A phenylalanine, set beside an isoleucine on one helix, marks the binding site of the target, a bacterial DUF5659 domain-containing protein. Around it lie more hydrophobic side chains and several positively charged ones.

Target: MAASSLETTDIFRGAFFMCMGGDLADIRFRTNGKQIATFSFTGEDLQKHDLAYRNGRALVNPLQFREALNHLRDILFERLRKQQSQRNEMRYDRKRKDKRHQAYSRY

Starting helical minibinder: SVQEFLAYIQFAVLAGGPMDADEIYEDAQEAGFSEKELEEAKQNIRMSIAYLKSWVEDAKKKGDEERVKLEEGQIEALEEVLKRLQ

All structures and shifts in binding below come from computation, not experiment. Each variant makes its replacements in the binder, working from the best design so far.

What follows from A7T and E71Y, where Ala7 rests on target Thr9 and Ile36, and Glu71 pairs with target Arg73? The variant is less likely to bind, by the model, and its pose is uncertain. Crowding by threonine or loss of the salt bridge could be responsible.

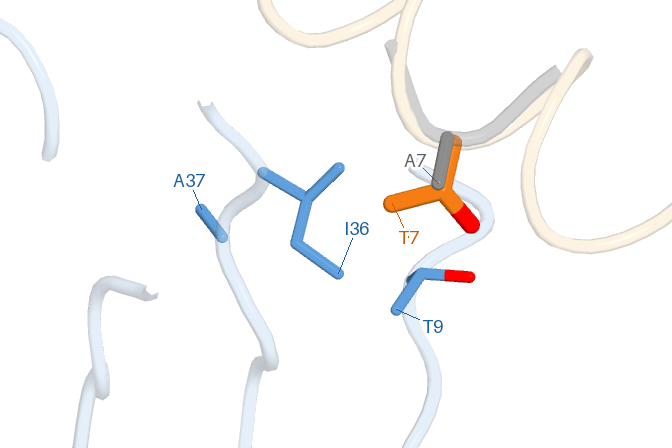
A7T overlaid on the earlier pose near target Thr9 and Ile36, with the old side chain gray, the new orange and target residues blue. In every panel, a dashed line is a polar contact in that particular model; the discussion ignores those that don't recur across predictions.

Binder Gln10 hydrogen-bonds to target Asp10 and the Ile11 backbone, while binder Tyr51 lies against target Phe12, Phe65, Arg66 and Leu69. What do Q10M and Y51D do? A weaker binder is expected, with no reliable placement. Putting a charge against that largely hydrophobic patch is a plausible cause.

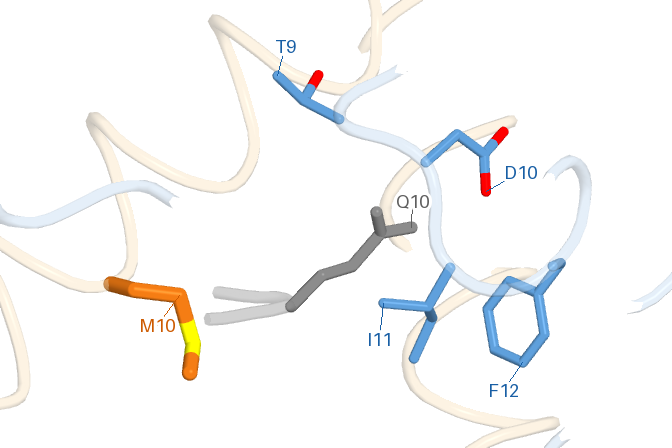
Q10M overlaid on the earlier pose near target Asp10 and Ile11.

How do F11W, S54E and E71K fare, given that Phe11 nestles among target Phe29, Gln35, Ile36, Ala37 and Leu80, Ser54 grazes target Arg66, and Glu71 pairs with target Arg73? The model finds binding less likely and the pose unclear. Tryptophan may be too bulky, or lysine may repel the arginine.

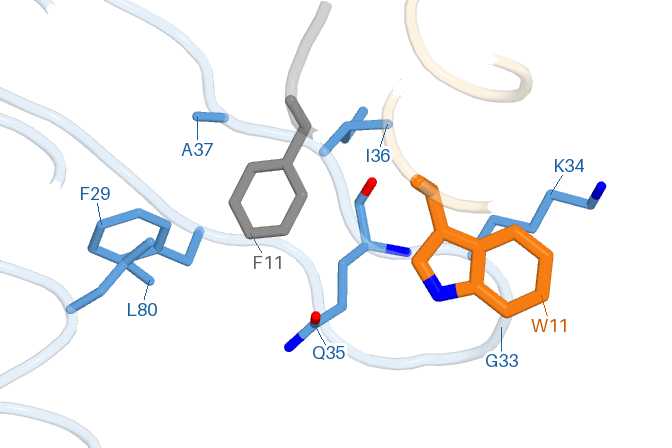
F11W overlaid on the earlier pose among target Phe29, Ile36 and Leu80.

What about Y8W and M47T, where Tyr8 leans on target Lys34 and Met47 on target Phe12? This is expected to be a weaker binder. No dependable pose emerges, though threonine may be too short to reach the phenylalanine.

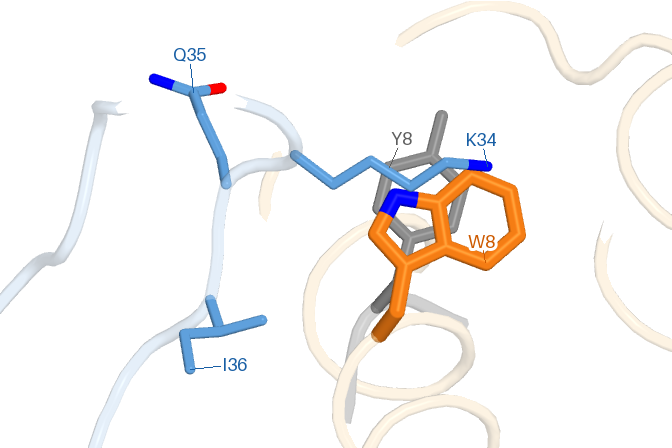
Y8W overlaid on the earlier pose beside target Lys34.

And if Y8H changes that same neighbor of target Lys34, while V13I alters a residue with no steady contact? Binding becomes more likely, by the model, and both replacements are kept. His8 still meets the lysine and adds a hydrogen bond to the target's Gln35 backbone. That may help, but so may Ile13, despite lacking a steady contact.

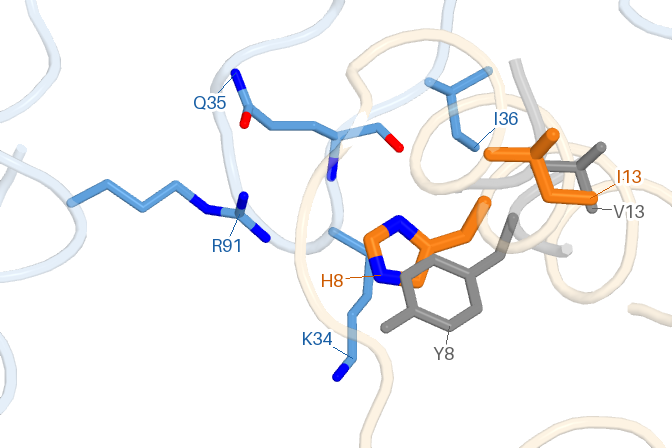
Y8H and V13I, with target Lys34, Gln35 and Ile36.

What happens with Q10F, F11H and E23N, which replace the partner of target Asp10, the ring against target Phe29 and a salt bridge to target Lys34? A far weaker binder is expected, without a trustworthy pose. Polar histidine may suit the hydrophobic pocket poorly.

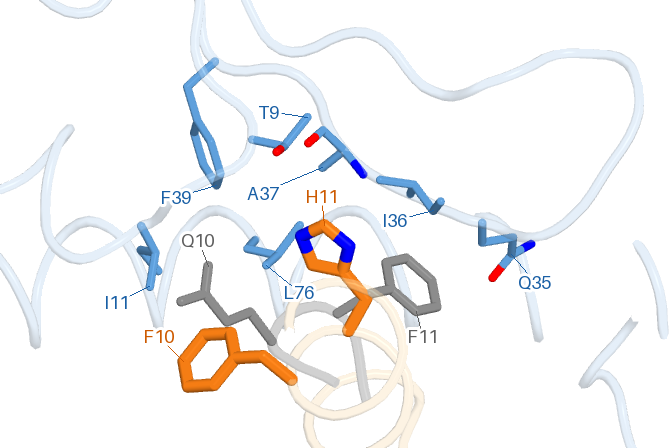
F11H and Q10F near target Ile11, Ile36 and Leu76.

Suppose F11H, in that pocket, comes with H8T beside target Lys34 and Gln35, S48F at the edge of target Phe12, and R67E near the like-charged target Arg73? The model rates binding far less likely and cannot settle on a pose. Histidine at position 11 is again suspect, though never tested alone.

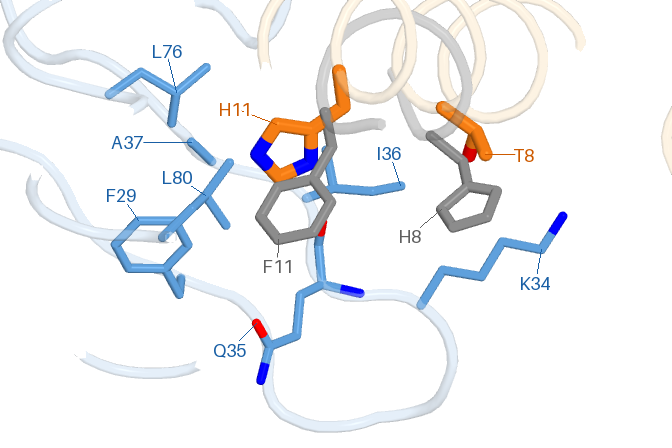
F11H and H8T near target Phe29, Lys34 and Gln35.

What comes of Q10G, which removes the side chain bonded to target Asp10 and Ile11, plus G16S in a loop without steady contacts? The variant is expected to be a stronger binder and is carried forward. Gly10 only brushes target Ile11, and Ser16 finds no partner. The contacts do not explain the gain, but the glutamine's hydrogen bonds appear dispensable.

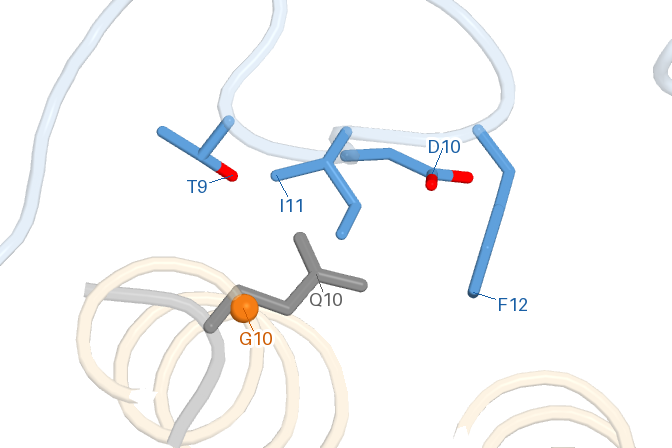
Q10G beside target Asp10 and Ile11.

Binder Leu14 sits among target Ile11, Phe39, Arg73 and Leu76, and binder Ser48 skims target Phe12. How do L14F and S48V turn out? Binding is far less likely, by the model, and the pose is unresolved. The ring may overfill leucine's space, or valine may strain its helix.

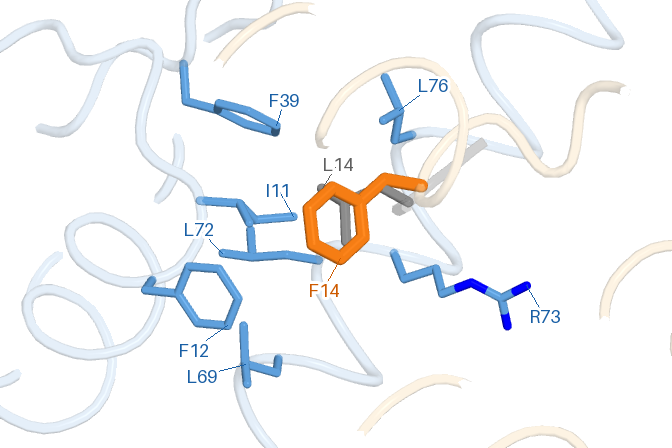
L14F among target Ile11, Phe39, Arg73 and Leu76.

What of Q3E, lightly touching target Thr9, G17I and D20N in the loop, and N44F, where asparagine lies against target Phe12? A stronger binder is expected, and all four stay. Phe44 meets target Phe12, binder Met47 gains target Phe65, and Ile17 grazes target Gln35, while binder Glu23 loses its salt bridge. Packing between the two rings is a plausible contributor.

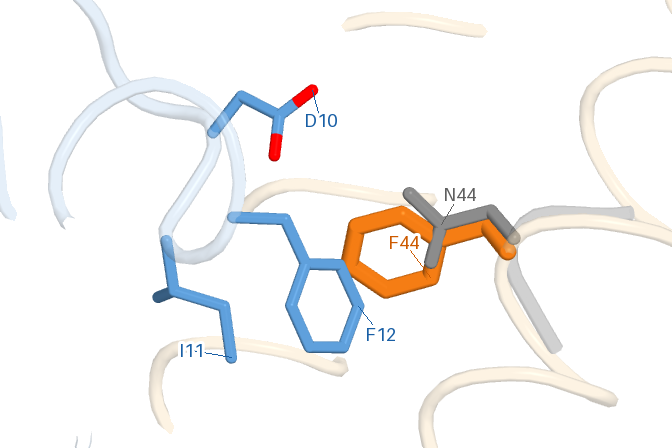
N44F beside target Phe12.

Binder Leu14 now contacts target Ile11, Leu72, Arg73 and Leu76. What if L14D is joined by A15V, at the fringe of target Leu76 and Leu80, and D58Q, at a salt bridge to target Arg66? By the model, this variant is far less likely to bind, with no clear pose. Burying aspartate among hydrophobic residues is probably costly.

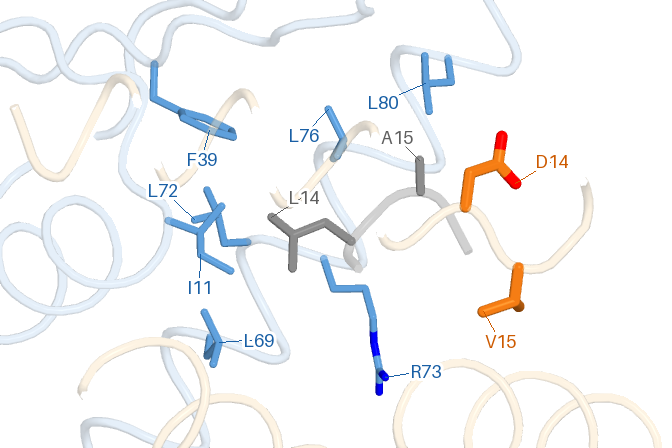
L14D and A15V overlaid on the earlier pose near target Ile11, Leu76 and Leu80.

How does L14F, in that same niche, combine with F44Q against target Phe12 and W55M, where tryptophan covers target Leu69 and Arg73 and hydrogen-bonds to Asn70? The expected result is a far weaker binder of uncertain placement. Crowding at position 14 or the loss of either aromatic side chain could explain it.

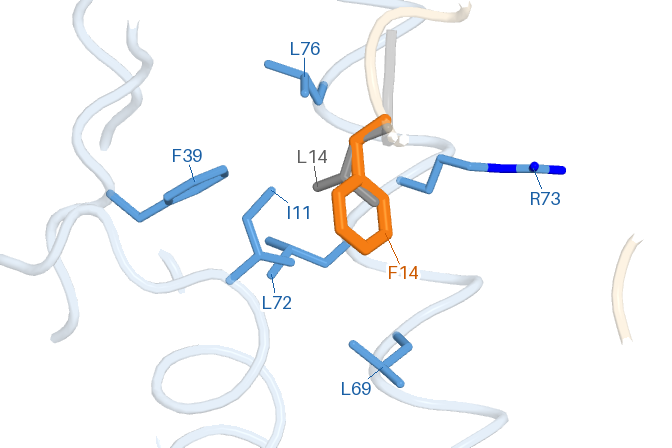
L14F among target Ile11, Leu72 and Leu76.

What do S48P, S54G and E71K bring, replacing a glancing contact with target Phe12, a hydrogen bond to target Arg66 and the salt bridge to target Arg73? The model makes binding far less likely. Pro48 presses on the phenylalanine, but both arginine contacts vanish and binder Met47 leaves target Phe65. Proline and glycine may also destabilize their helix.

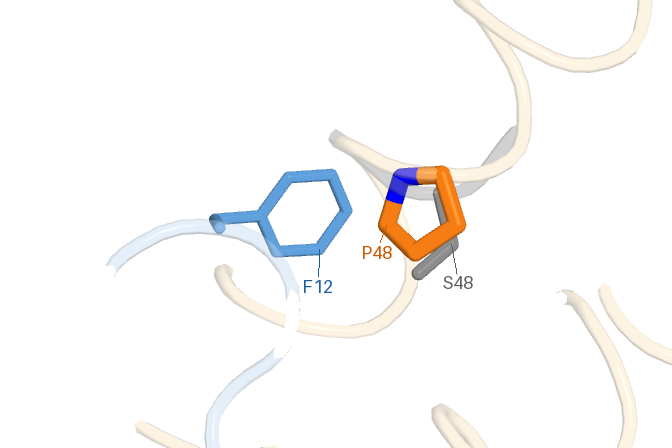
S48P beside target Phe12.

Binder Asp27 and Asp58 pair with target Lys34 and Arg66, and binder Trp55 engages target Leu69, Asn70 and Arg73. Where do D27Y, W55Y and D58Q lead? A far weaker binder is expected. Both salt bridges give way to packing, and Tyr55 hardly reaches its neighbors. Binder His8 and Phe11 also lose target Gln35 and Ile36, respectively. These losses seem to outweigh new contacts with target Thr9 and Asp10.

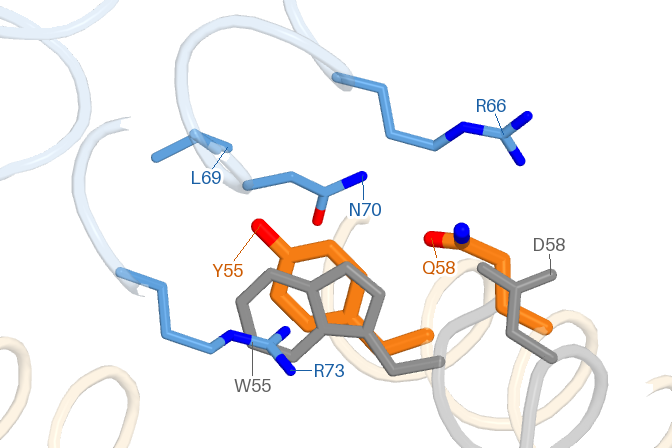
W55Y and D58Q near target Arg66, Leu69, Asn70 and Arg73.

What is the effect of V2F, A50Y and L70I, at positions with no steady target contact? The variant is more likely to bind, by the model, and becomes the best design so far. None of the three gains a contact, although binder Ile13 now meets target Ile11. The benefit may be indirect, through the binder's own packing.

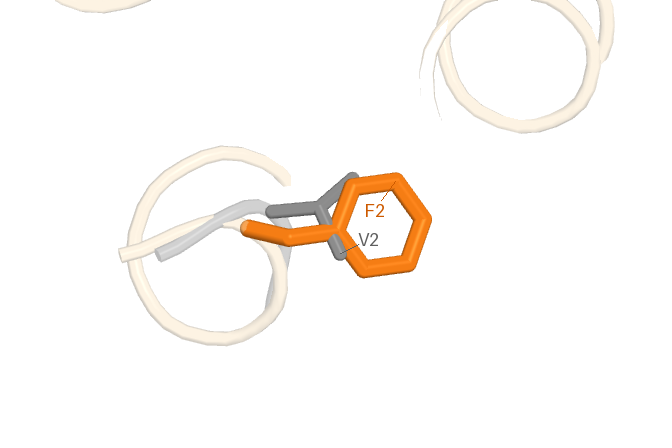
V2F, with no target residue close enough to be drawn.

How about H8Y, where histidine touches target Lys34 and bonds to Gln35, together with D64N in a loop off the interface? Predicted binding is about the same, and neither replacement is kept. Tyr8 retains only the lysine contact, suggesting that the backbone hydrogen bond matters little here.

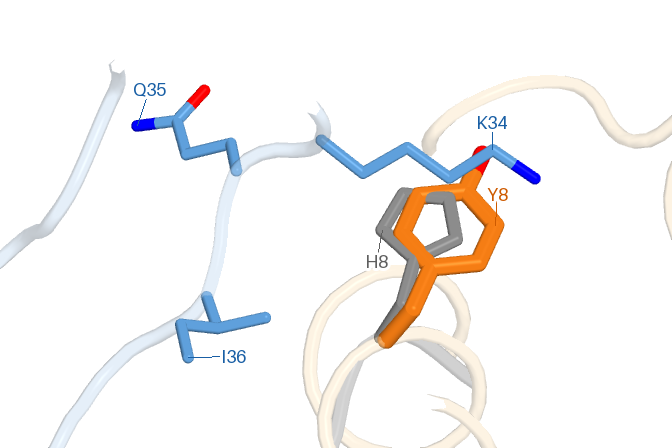
H8Y beside target Lys34 and Gln35.

What results from E23P, barely reaching target Lys34, F44L against target Phe12, and R67K and E71D, both by target Arg73? This is expected to be a far weaker binder. The latter three keep their contacts, while binder Pro23, His8 and Ile24 meet the target's terminal Tyr107. The contacts offer no clear explanation, though proline may disturb its helix or leucine may pack less well than a ring.

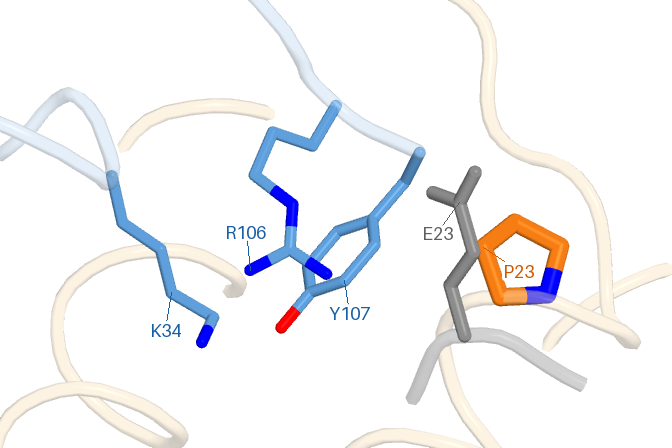
E23P near target Lys34, Arg106 and Tyr107.

The best design overall carries V2F, Q3E, Y8H, Q10G, V13I, G16S, G17I, D20N, N44F, A50Y and L70I. By the model, it is far more likely to bind than the starting design, and its interface is confidently predicted.

Final sequence: SFEEFLAHIGFAILASIPMNADEIYEDAQEAGFSEKELEEAKQFIRMSIYYLKSWVEDAKKKGDEERVKIEEGQIEALEEVLKRLQ

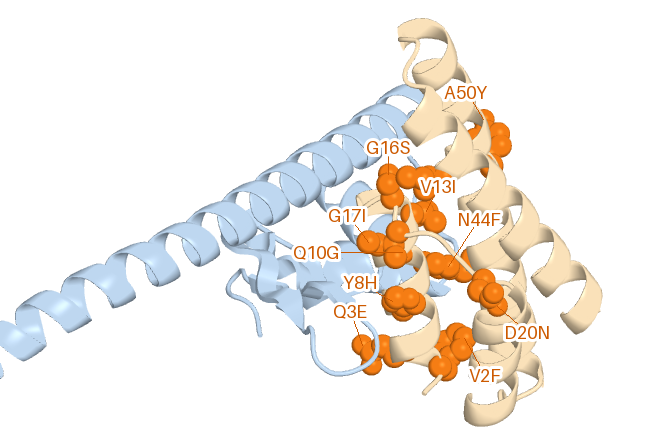
The final complex, with the target pale blue, the binder pale orange and side chains that differ from the start as orange spheres.

The predictions favor a hydrophobic center on the binder: Phe11 against target Phe29, Ile36 and Leu80, Leu14 between target Ile11 and Leu76, and a small Ala7 alongside. Binder Phe44, Met47 and Tyr51 surround target Phe12, and a large Trp55 spans target Leu69, Asn70 and Arg73. At the rim, acidic binder residues 4, 27 and 71 pair with target Arg30, Lys34 and Arg73. Binder position 8 accepts histidine or tyrosine, and position 10 can do without a side chain.

Because replacements always come in groups, each preference is an inference. With that caution, the predictions argue against polar or larger residues at binder positions 11 and 14, shrinking the aromatics at 44, 51 and 55, removing the acids at 27, 58 and 71, and putting proline into helices.